Scientist: The target is a Bacteroidota protein containing a cold-shock domain. Where does our antibody Fv meet it?

Target: MWLKKVVNYFTGEDESFEKKGKVKFFNRKRGYGFIEPENMDRDVFVHVTSLEDKISKGDEVAFEVEASDKGLEARKVRLI

Starting Fv: VH: QVQLVQSGAEVKKPGASVKVSCKGSGYTFTYHNIHWVRQAPGQRLEWIGEIHVYLRTPKYNQKFKGRVTLTVDISASTAYMELSSLRSEDTAVYYCARQSYTDDIPLDIWGQGTLVTVSS VL: DVVMTQSPLSLPVTPGEPASISCRSSQSLVDSDGFTGLNWYLQKPGQSPQLLIYGVSNRASGVPDRFSGSGSGTDFTLKISRVEAEDVGVYYCMQSLQLPFTFGQGTKVEIK

Computed backbone of the complex, before any changes:
């Protein structure tokens, strides 16, 4: 934990909030999909308005997770 | 196995309401949409509406707007259709059907149907 | 609403022979991405509808290869290359381009 914070400080990453995962599916016509996150037990909902890049099934992505009354939602979703 | 199982037949009087349930199993319920379609005797299939299961947001055929309410209970993997102010012409078999978002396939799995009879 | 018109409405067939069902839409079913929202369903006697073909020509899982779909724009055809007794029922085309989804009148296929 301490070393991870030190590494992030020197790299300039805003680190502790970034999640990574794989796009499970994304339906372009409907503007929704789900991401299968690394090391988490639930898929994360993604709406097209939260994308920074175009995504497709199988893409590796970085994102932030926000909890809502409906479940986990991804924000700032981008390709990596 | 992927299936939709609906509640049993109902007999109603004009002016009453009916609520039909549709339980999904064998798939991730929140990934896909649920649509409702009816078939009156001797008539073509008629689309009633859909509900986005995850967002719980319905869209209705304007023909039924004001009389139909679509809801879901995600913890029970169940969708509901409530039709109010029933008339004799609402006598029909009511179906739920899934729209697959993963494969973008409309109405790929159907429930067994629920007969609703409206008679005075 | 998009009007879907099927012909014929009744189709008696001889087992082992081909059958063809026509479906016409009141407007193009092609979306901005080039996908065509035309689908075919079979309702066997006493059963709920089942998906046969989606997106004009794609067979649903478990549907025999004797069923094929074709067409473009506003004119579509379902073909059964060799009709079998289990193919009897009412066939519906359905457009999924826009809400409300709309169905054709149905074509009743029966063995003569």

Colleague: On a sheet with exposed aromatic residues, bordered by loops rich in lysine and arginine. All structures and outcomes here are predictions, without experimental support. Numbering is sequential along each chain, and the parent sequence is the best design so far.

Scientist: Heavy-chain Gln99 grazes target Arg30. Would Gln99 to Glu make a stronger or weaker candidate?

Colleague: Stronger, by prediction, so it becomes the parent sequence. Glu99 forms a salt bridge with Arg30, apparently outweighing the loss of one between light-chain Asp31 and target Lys29.

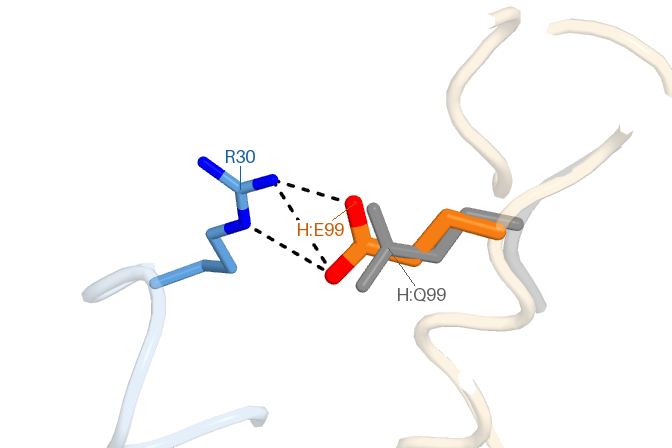
Heavy-chain Gln99 to Glu beside target Arg30, with the old side chain gray, the new orange and the target blue. Here and below, any dashes link polar atoms that lie close in one sampled model; the text goes by what most predictions agree on, which may be fewer bonds.

Scientist: Heavy-chain His52 contacts target Tyr32, while heavy-chain Tyr54 touches target Phe34, Phe45 and Lys70 and hydrogen-bonds to Leu72's backbone. Would His52 to Tyr with Tyr54 to Trp be a step backward?

Colleague: No, a predicted step forward, and both stay. Tyr52 still meets Tyr32. Trp54 trades the hydrogen bond for contacts with target Gly71 and Glu73, and that wider coverage probably helps.

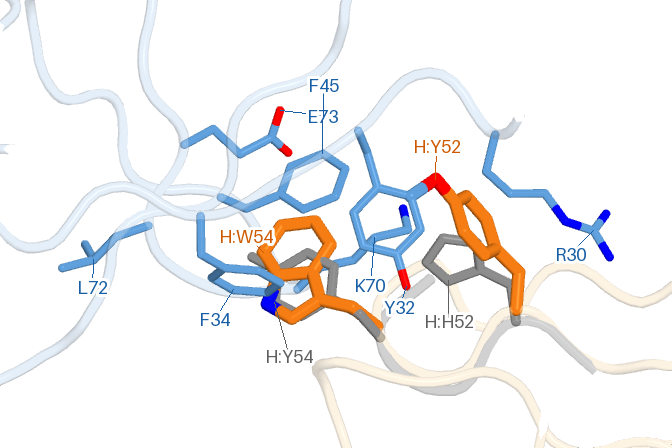
Heavy-chain His52 to Tyr and Tyr54 to Trp near target Tyr32, Phe34 and Phe45.

Scientist: Heavy-chain Leu55 rests on target Phe45, and heavy-chain Arg56 brushes target Lys70. Would skipping Leu55 to Phe with Arg56 to Tyr mean missing a better binder?

Colleague: No, modelled binding declines sharply. Phe55 adds target Tyr32 and Tyr56 lies against Lys70, but heavy-chain Trp54 loses target Gly71 and Glu73, suggesting crowding.

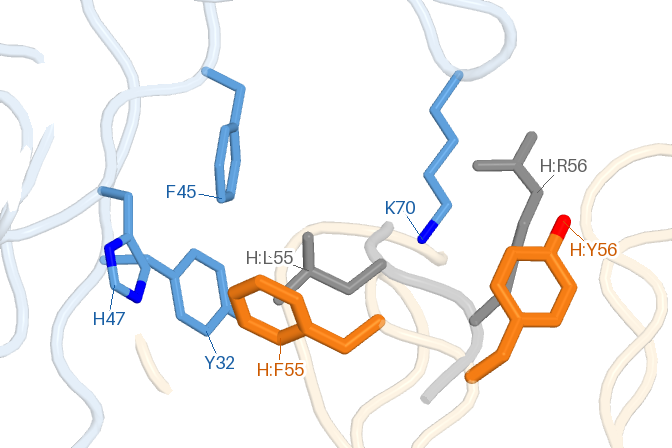
Heavy-chain Leu55 to Phe and Arg56 to Tyr near target Phe45 and Lys70.

Scientist: Heavy-chain Glu50 pairs with target Arg30, and heavy-chain Trp54 covers target Phe34 and Phe45. After Glu50 to Arg and Trp54 to Met, does binding go down?

Colleague: Far down, by prediction, with no reliable placement. Charge repulsion and the missing ring could both contribute.

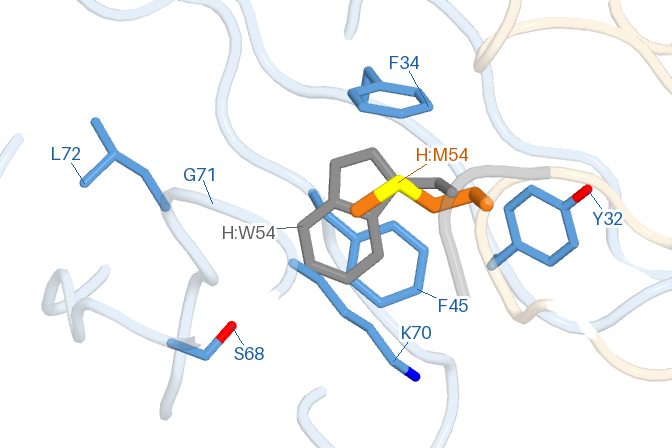
Heavy-chain Trp54 to Met near target Phe34 and Phe45.

Scientist: Which way does affinity shift with heavy-chain Glu50 to Leu, replacing that Arg30 partner, and Asp104 to Thr, where the aspartate skims target Asn27?

Colleague: Steeply downward, as computed. Thr104 remains marginal and Leu50 finds no stable contact, so the lost salt bridge is the likelier cause.

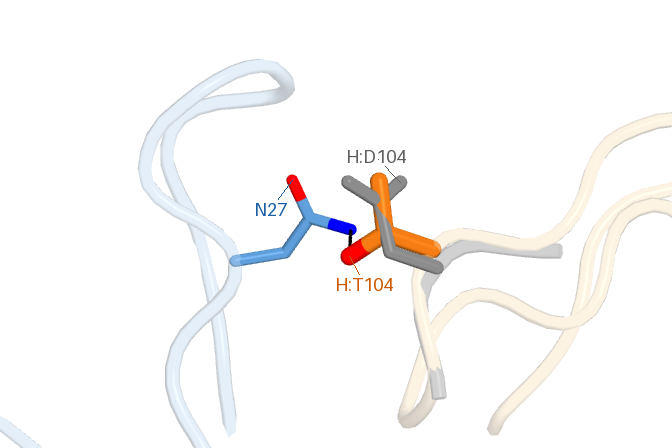
Heavy-chain Asp104 to Thr beside target Asn27.

Scientist: Heavy-chain Tyr31 touches target Lys24, Phe25 and Phe34 and hydrogen-bonds to Asp43, while heavy-chain Glu99 pairs with target Arg30. Does Tyr31 to Ile with Glu99 to Asp at least match the parent sequence?

Colleague: No, it is predicted to fall far short. Asp99 keeps the bridge, but Ile31 loses Lys24 and Asp43, probably for lack of tyrosine's reach and hydroxyl.

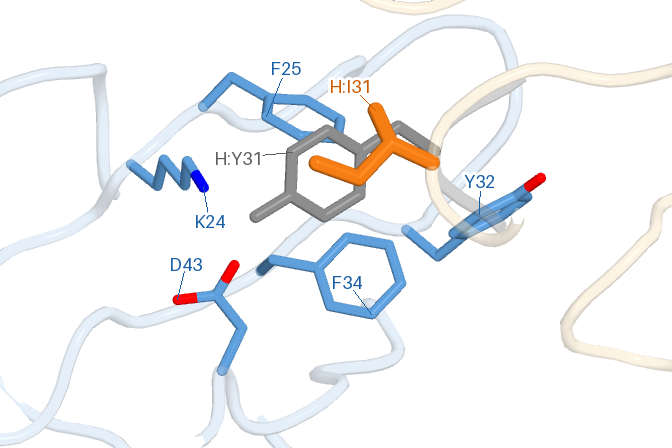
Heavy-chain Tyr31 to Ile near target Lys24, Phe25 and Asp43.

Scientist: In the heavy chain, Asn33 grazes target Arg30, Tyr52 meets target Tyr32, and Tyr101 touches both, hydrogen-bonding to target Asn27 and Arg30. Is a design with Asn33 to Lys, Tyr52 to Ile and Tyr101 to Phe stronger or weaker?

Colleague: Much weaker in the model. Packing largely survives, but Lys33 puts positive charge beside Arg30, and Phe101 loses the hydrogen bond to it. Either may hurt.

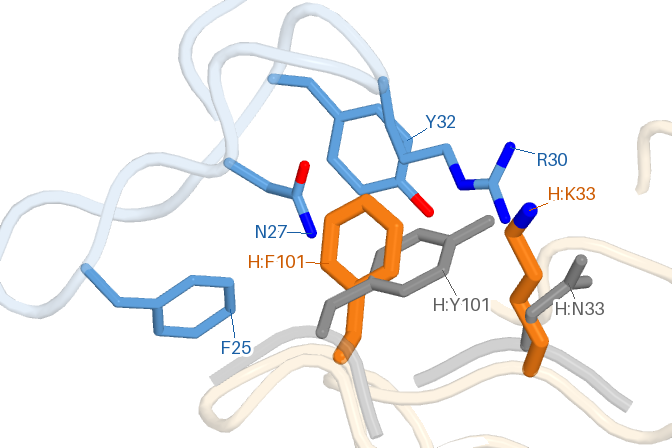
Heavy-chain Asn33 to Lys and Tyr101 to Phe near target Arg30 and Tyr32.

Scientist: Heavy-chain Tyr31, Glu50 and Trp54 engage target Phe25, Arg30 and Phe45, respectively. Would Tyr31 to Arg, Glu50 to Val and Trp54 to Phe be a setback?

Colleague: Yes, a large predicted one, with no dependable binding geometry. Removing Tyr31's ring and Glu50's charge may explain it, and Phe54 cannot be judged separately.

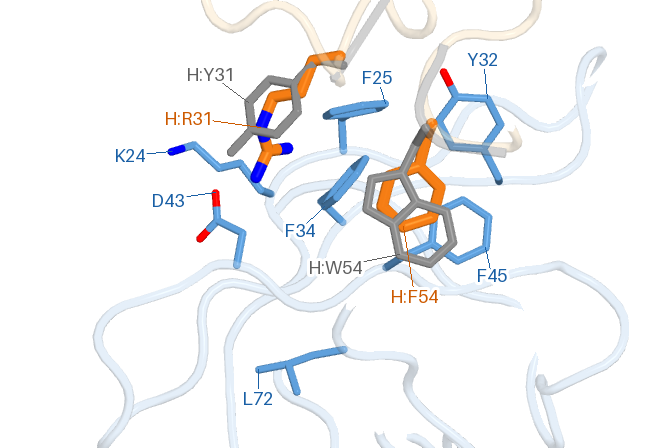
Heavy-chain Tyr31 to Arg and Trp54 to Phe, overlaid on the earlier pose near target Phe25, Phe34 and Phe45.

Scientist: Heavy-chain Leu55 contacts target Phe45, and light-chain Ser96 brushes target Lys29. Would omitting Leu55 to Val with Ser96 to Arg overlook a better binder?

Colleague: No, expected binding declines. Both keep their contacts, while a hydrogen bond to target Arg30 passes from heavy-chain Tyr101 to Tyr52. The contacts offer no clear explanation.

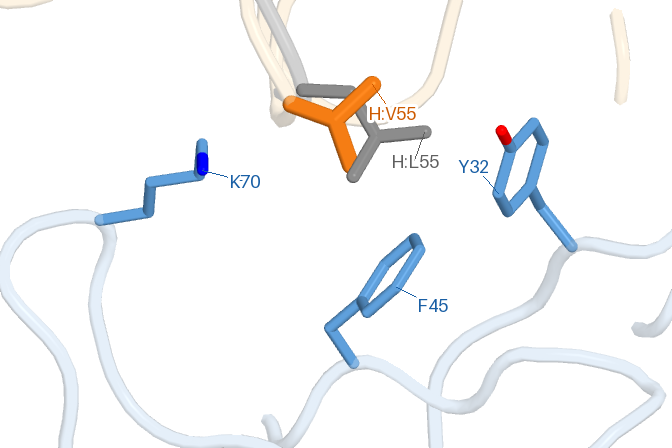
Heavy-chain Leu55 to Val beside target Phe45.

Scientist: Heavy-chain Tyr31 and Leu55 both lie against target phenylalanines. Does binding fall after Tyr31 to Val and Leu55 to Asp?

Colleague: Yes, predicted binding falls greatly, and no convincing complex emerges. Valine probably covers too little, and aspartate suits a nonpolar surface poorly.

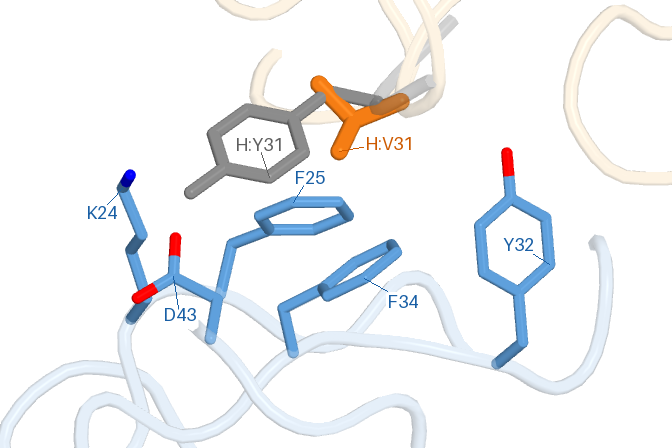
Heavy-chain Tyr31 to Val near target Phe25, Phe34 and Asp43.

Scientist: Heavy-chain Tyr52 and Tyr101 share target Tyr32, and Tyr101 also holds target Asn27 and Arg30. Where do Tyr52 to Ile and Tyr101 to Asp move affinity?

Colleague: Downward, by prediction. Ile52 retains Tyr32, but Asp101 touches only target Phe25, so the lost packing and hydrogen bonds plausibly matter.

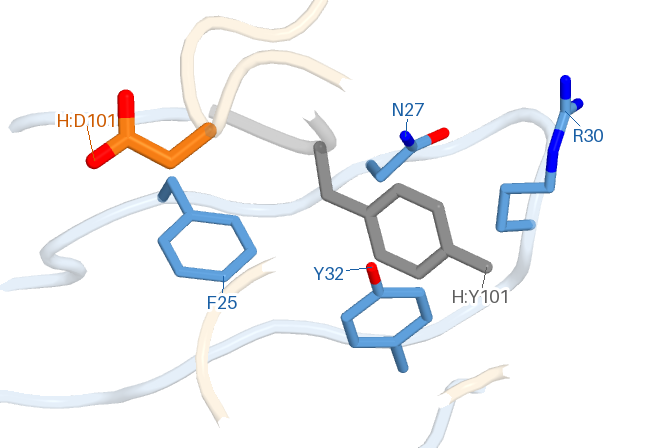
Heavy-chain Tyr101 to Asp near target Phe25, Asn27 and Arg30.

Scientist: Heavy-chain Trp54 spans target Phe34, Phe45, Lys70, Gly71 and Glu73. Is Trp54 to Tyr alone at least as good as the parent sequence?

Colleague: No, its computed binding falls short. Tyrosine regains the hydrogen bond to target Leu72 but loses Gly71 and Glu73, suggesting that coverage is worth more here.

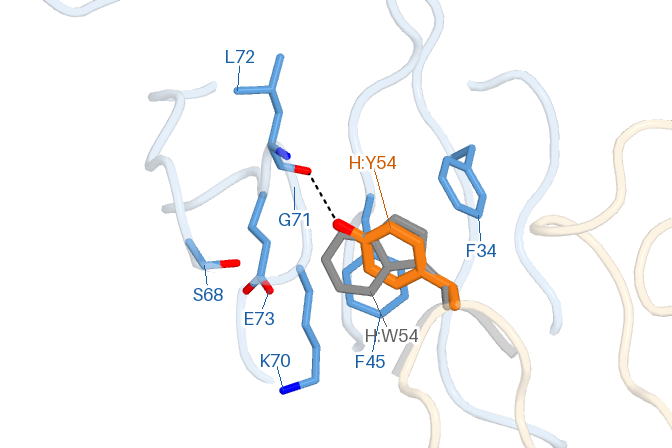
Heavy-chain Trp54 to Tyr near target Gly71, Leu72 and Glu73.

Scientist: Heavy-chain Asn33 scarcely reaches target Arg30, while heavy-chain Trp54 and Tyr101 make the contacts just described. Do Asn33 to Phe, Trp54 to Tyr and Tyr101 to Asn give a stronger or weaker design?

Colleague: Stronger, as modelled, and all three carry forward. Phe33 lies against target Arg30 and Tyr32, while Asn101 touches target Phe25 and keeps its backbone hydrogen bond to Asn27. Tyr54 makes the same trade that hurts alone, so the gain probably comes from the others, perhaps Phe33's new packing.

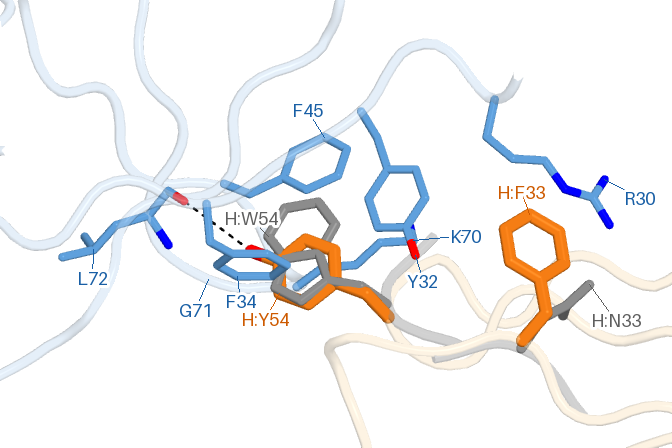
Heavy-chain Asn33 to Phe and Trp54 to Tyr near target Arg30, Tyr32 and Phe45.

Scientist: Heavy-chain Thr30 and His32 lightly touch target Phe34 and Tyr32, respectively. Would Thr30 to Trp with His32 to Phe be a step backward?

Colleague: Yes, predicted binding worsens. Trp30 settles against Phe34, but Phe32 has no lasting contact. Polar contacts also rearrange elsewhere, leaving the cause unclear.

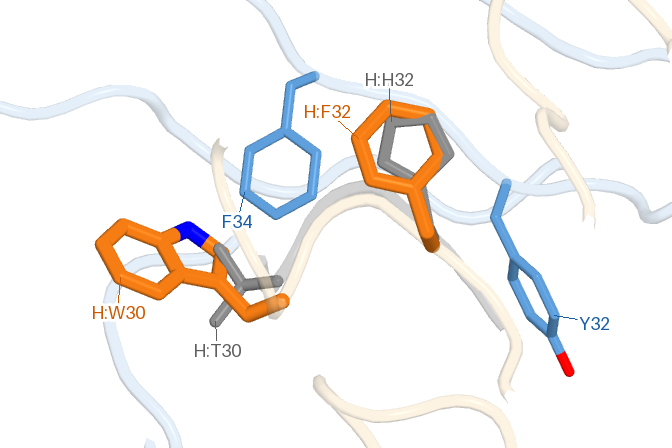
Heavy-chain Thr30 to Trp and His32 to Phe near target Tyr32 and Phe34.

Scientist: Heavy-chain Phe33 sits against target Arg30 and Tyr32. Would leaving out the mutation Phe33 to Trp cost us a better binder?

Colleague: No, modelled binding declines. Tryptophan touches the same residues, so the contacts don't explain it, though its bulk may fit less well.

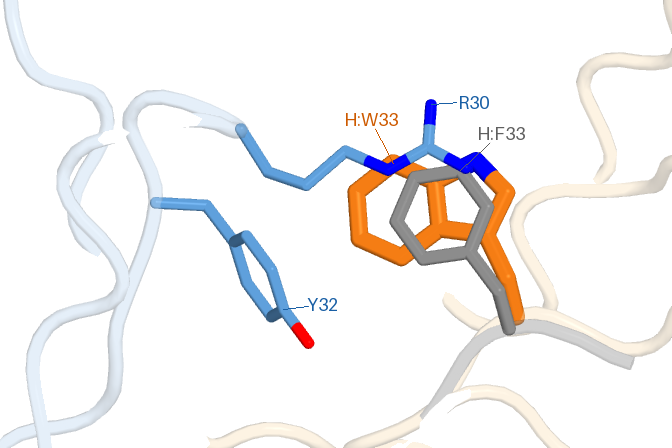
Heavy-chain Phe33 to Trp beside target Arg30 and Tyr32.

Scientist: Heavy-chain Tyr54 meets target Phe34, Phe45, Lys70 and Leu72, and heavy-chain Asn101 meets target Phe25 and Asn27. After Tyr54 to Phe and Asn101 to Met, does binding go down?

Colleague: No, it is predicted to rise, and both mutations stay. Phe54 exchanges the Leu72 hydrogen bond for target Gly71 and Glu73. Flexible Met101 keeps the backbone bond and adds target Arg30 and Tyr32. Broader packing at either position could be responsible.

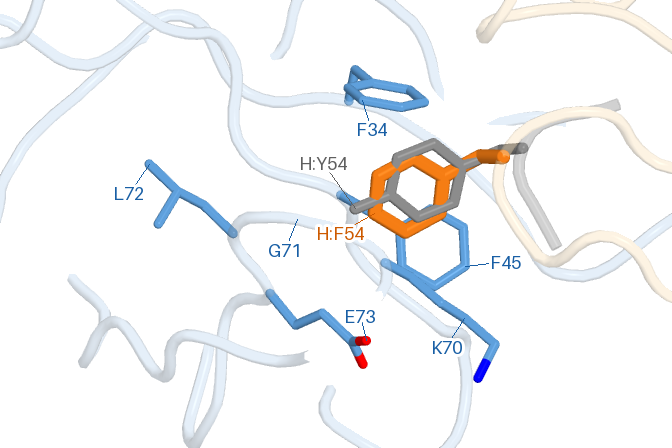
Heavy-chain Tyr54 to Phe near target Phe34, Phe45, Gly71 and Glu73.

Scientist: Which design ranks best overall?

Colleague: That one, with predicted binding far better than the start. It carries heavy-chain Asn33 to Phe, His52 to Tyr, Tyr54 to Phe, Gln99 to Glu and Tyr101 to Met.

Final Fv: VH: QVQLVQSGAEVKKPGASVKVSCKGSGYTFTYHFIHWVRQAPGQRLEWIGEIYVFLRTPKYNQKFKGRVTLTVDISASTAYMELSSLRSEDTAVYYCARESMTDDIPLDIWGQGTLVTVSS VL: DVVMTQSPLSLPVTPGEPASISCRSSQSLVDSDGFTGLNWYLQKPGQSPQLLIYGVSNRASGVPDRFSGSGSGTDFTLKISRVEAEDVGVYYCMQSLQLPFTFGQGTKVEIK

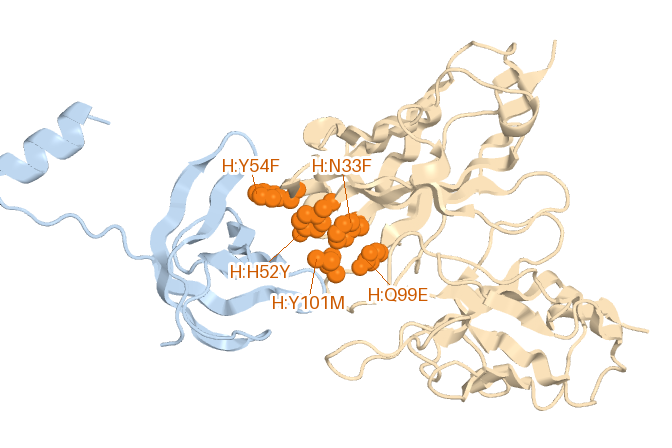
The final complex, with the target pale blue, the binder pale orange and side chains differing from the start as orange spheres.

Scientist: What does this target want from a binder?

Colleague: The predictions favor acids around target Arg30, supplied by heavy-chain Glu50 and Glu99, and broad packing across the aromatic sheet. On the heavy chain, that means Tyr31, whose hydroxyl can reach target Asp43, phenylalanine rather than tryptophan at 33, and a ring at 54 reaching from target Phe34 and Phe45 to Gly71 and Glu73. Heavy-chain Tyr52, Leu55 and Met101 complete the packing. The light chain makes little contact.

They disfavor positive charge near target Arg30 and, on the heavy chain, replacing Tyr31 or Glu50, aspartate at 55 or 101, and extra rings at 30 and 32 or at 55 and 56. These warnings come from combined mutations, so each residue's share remains uncertain.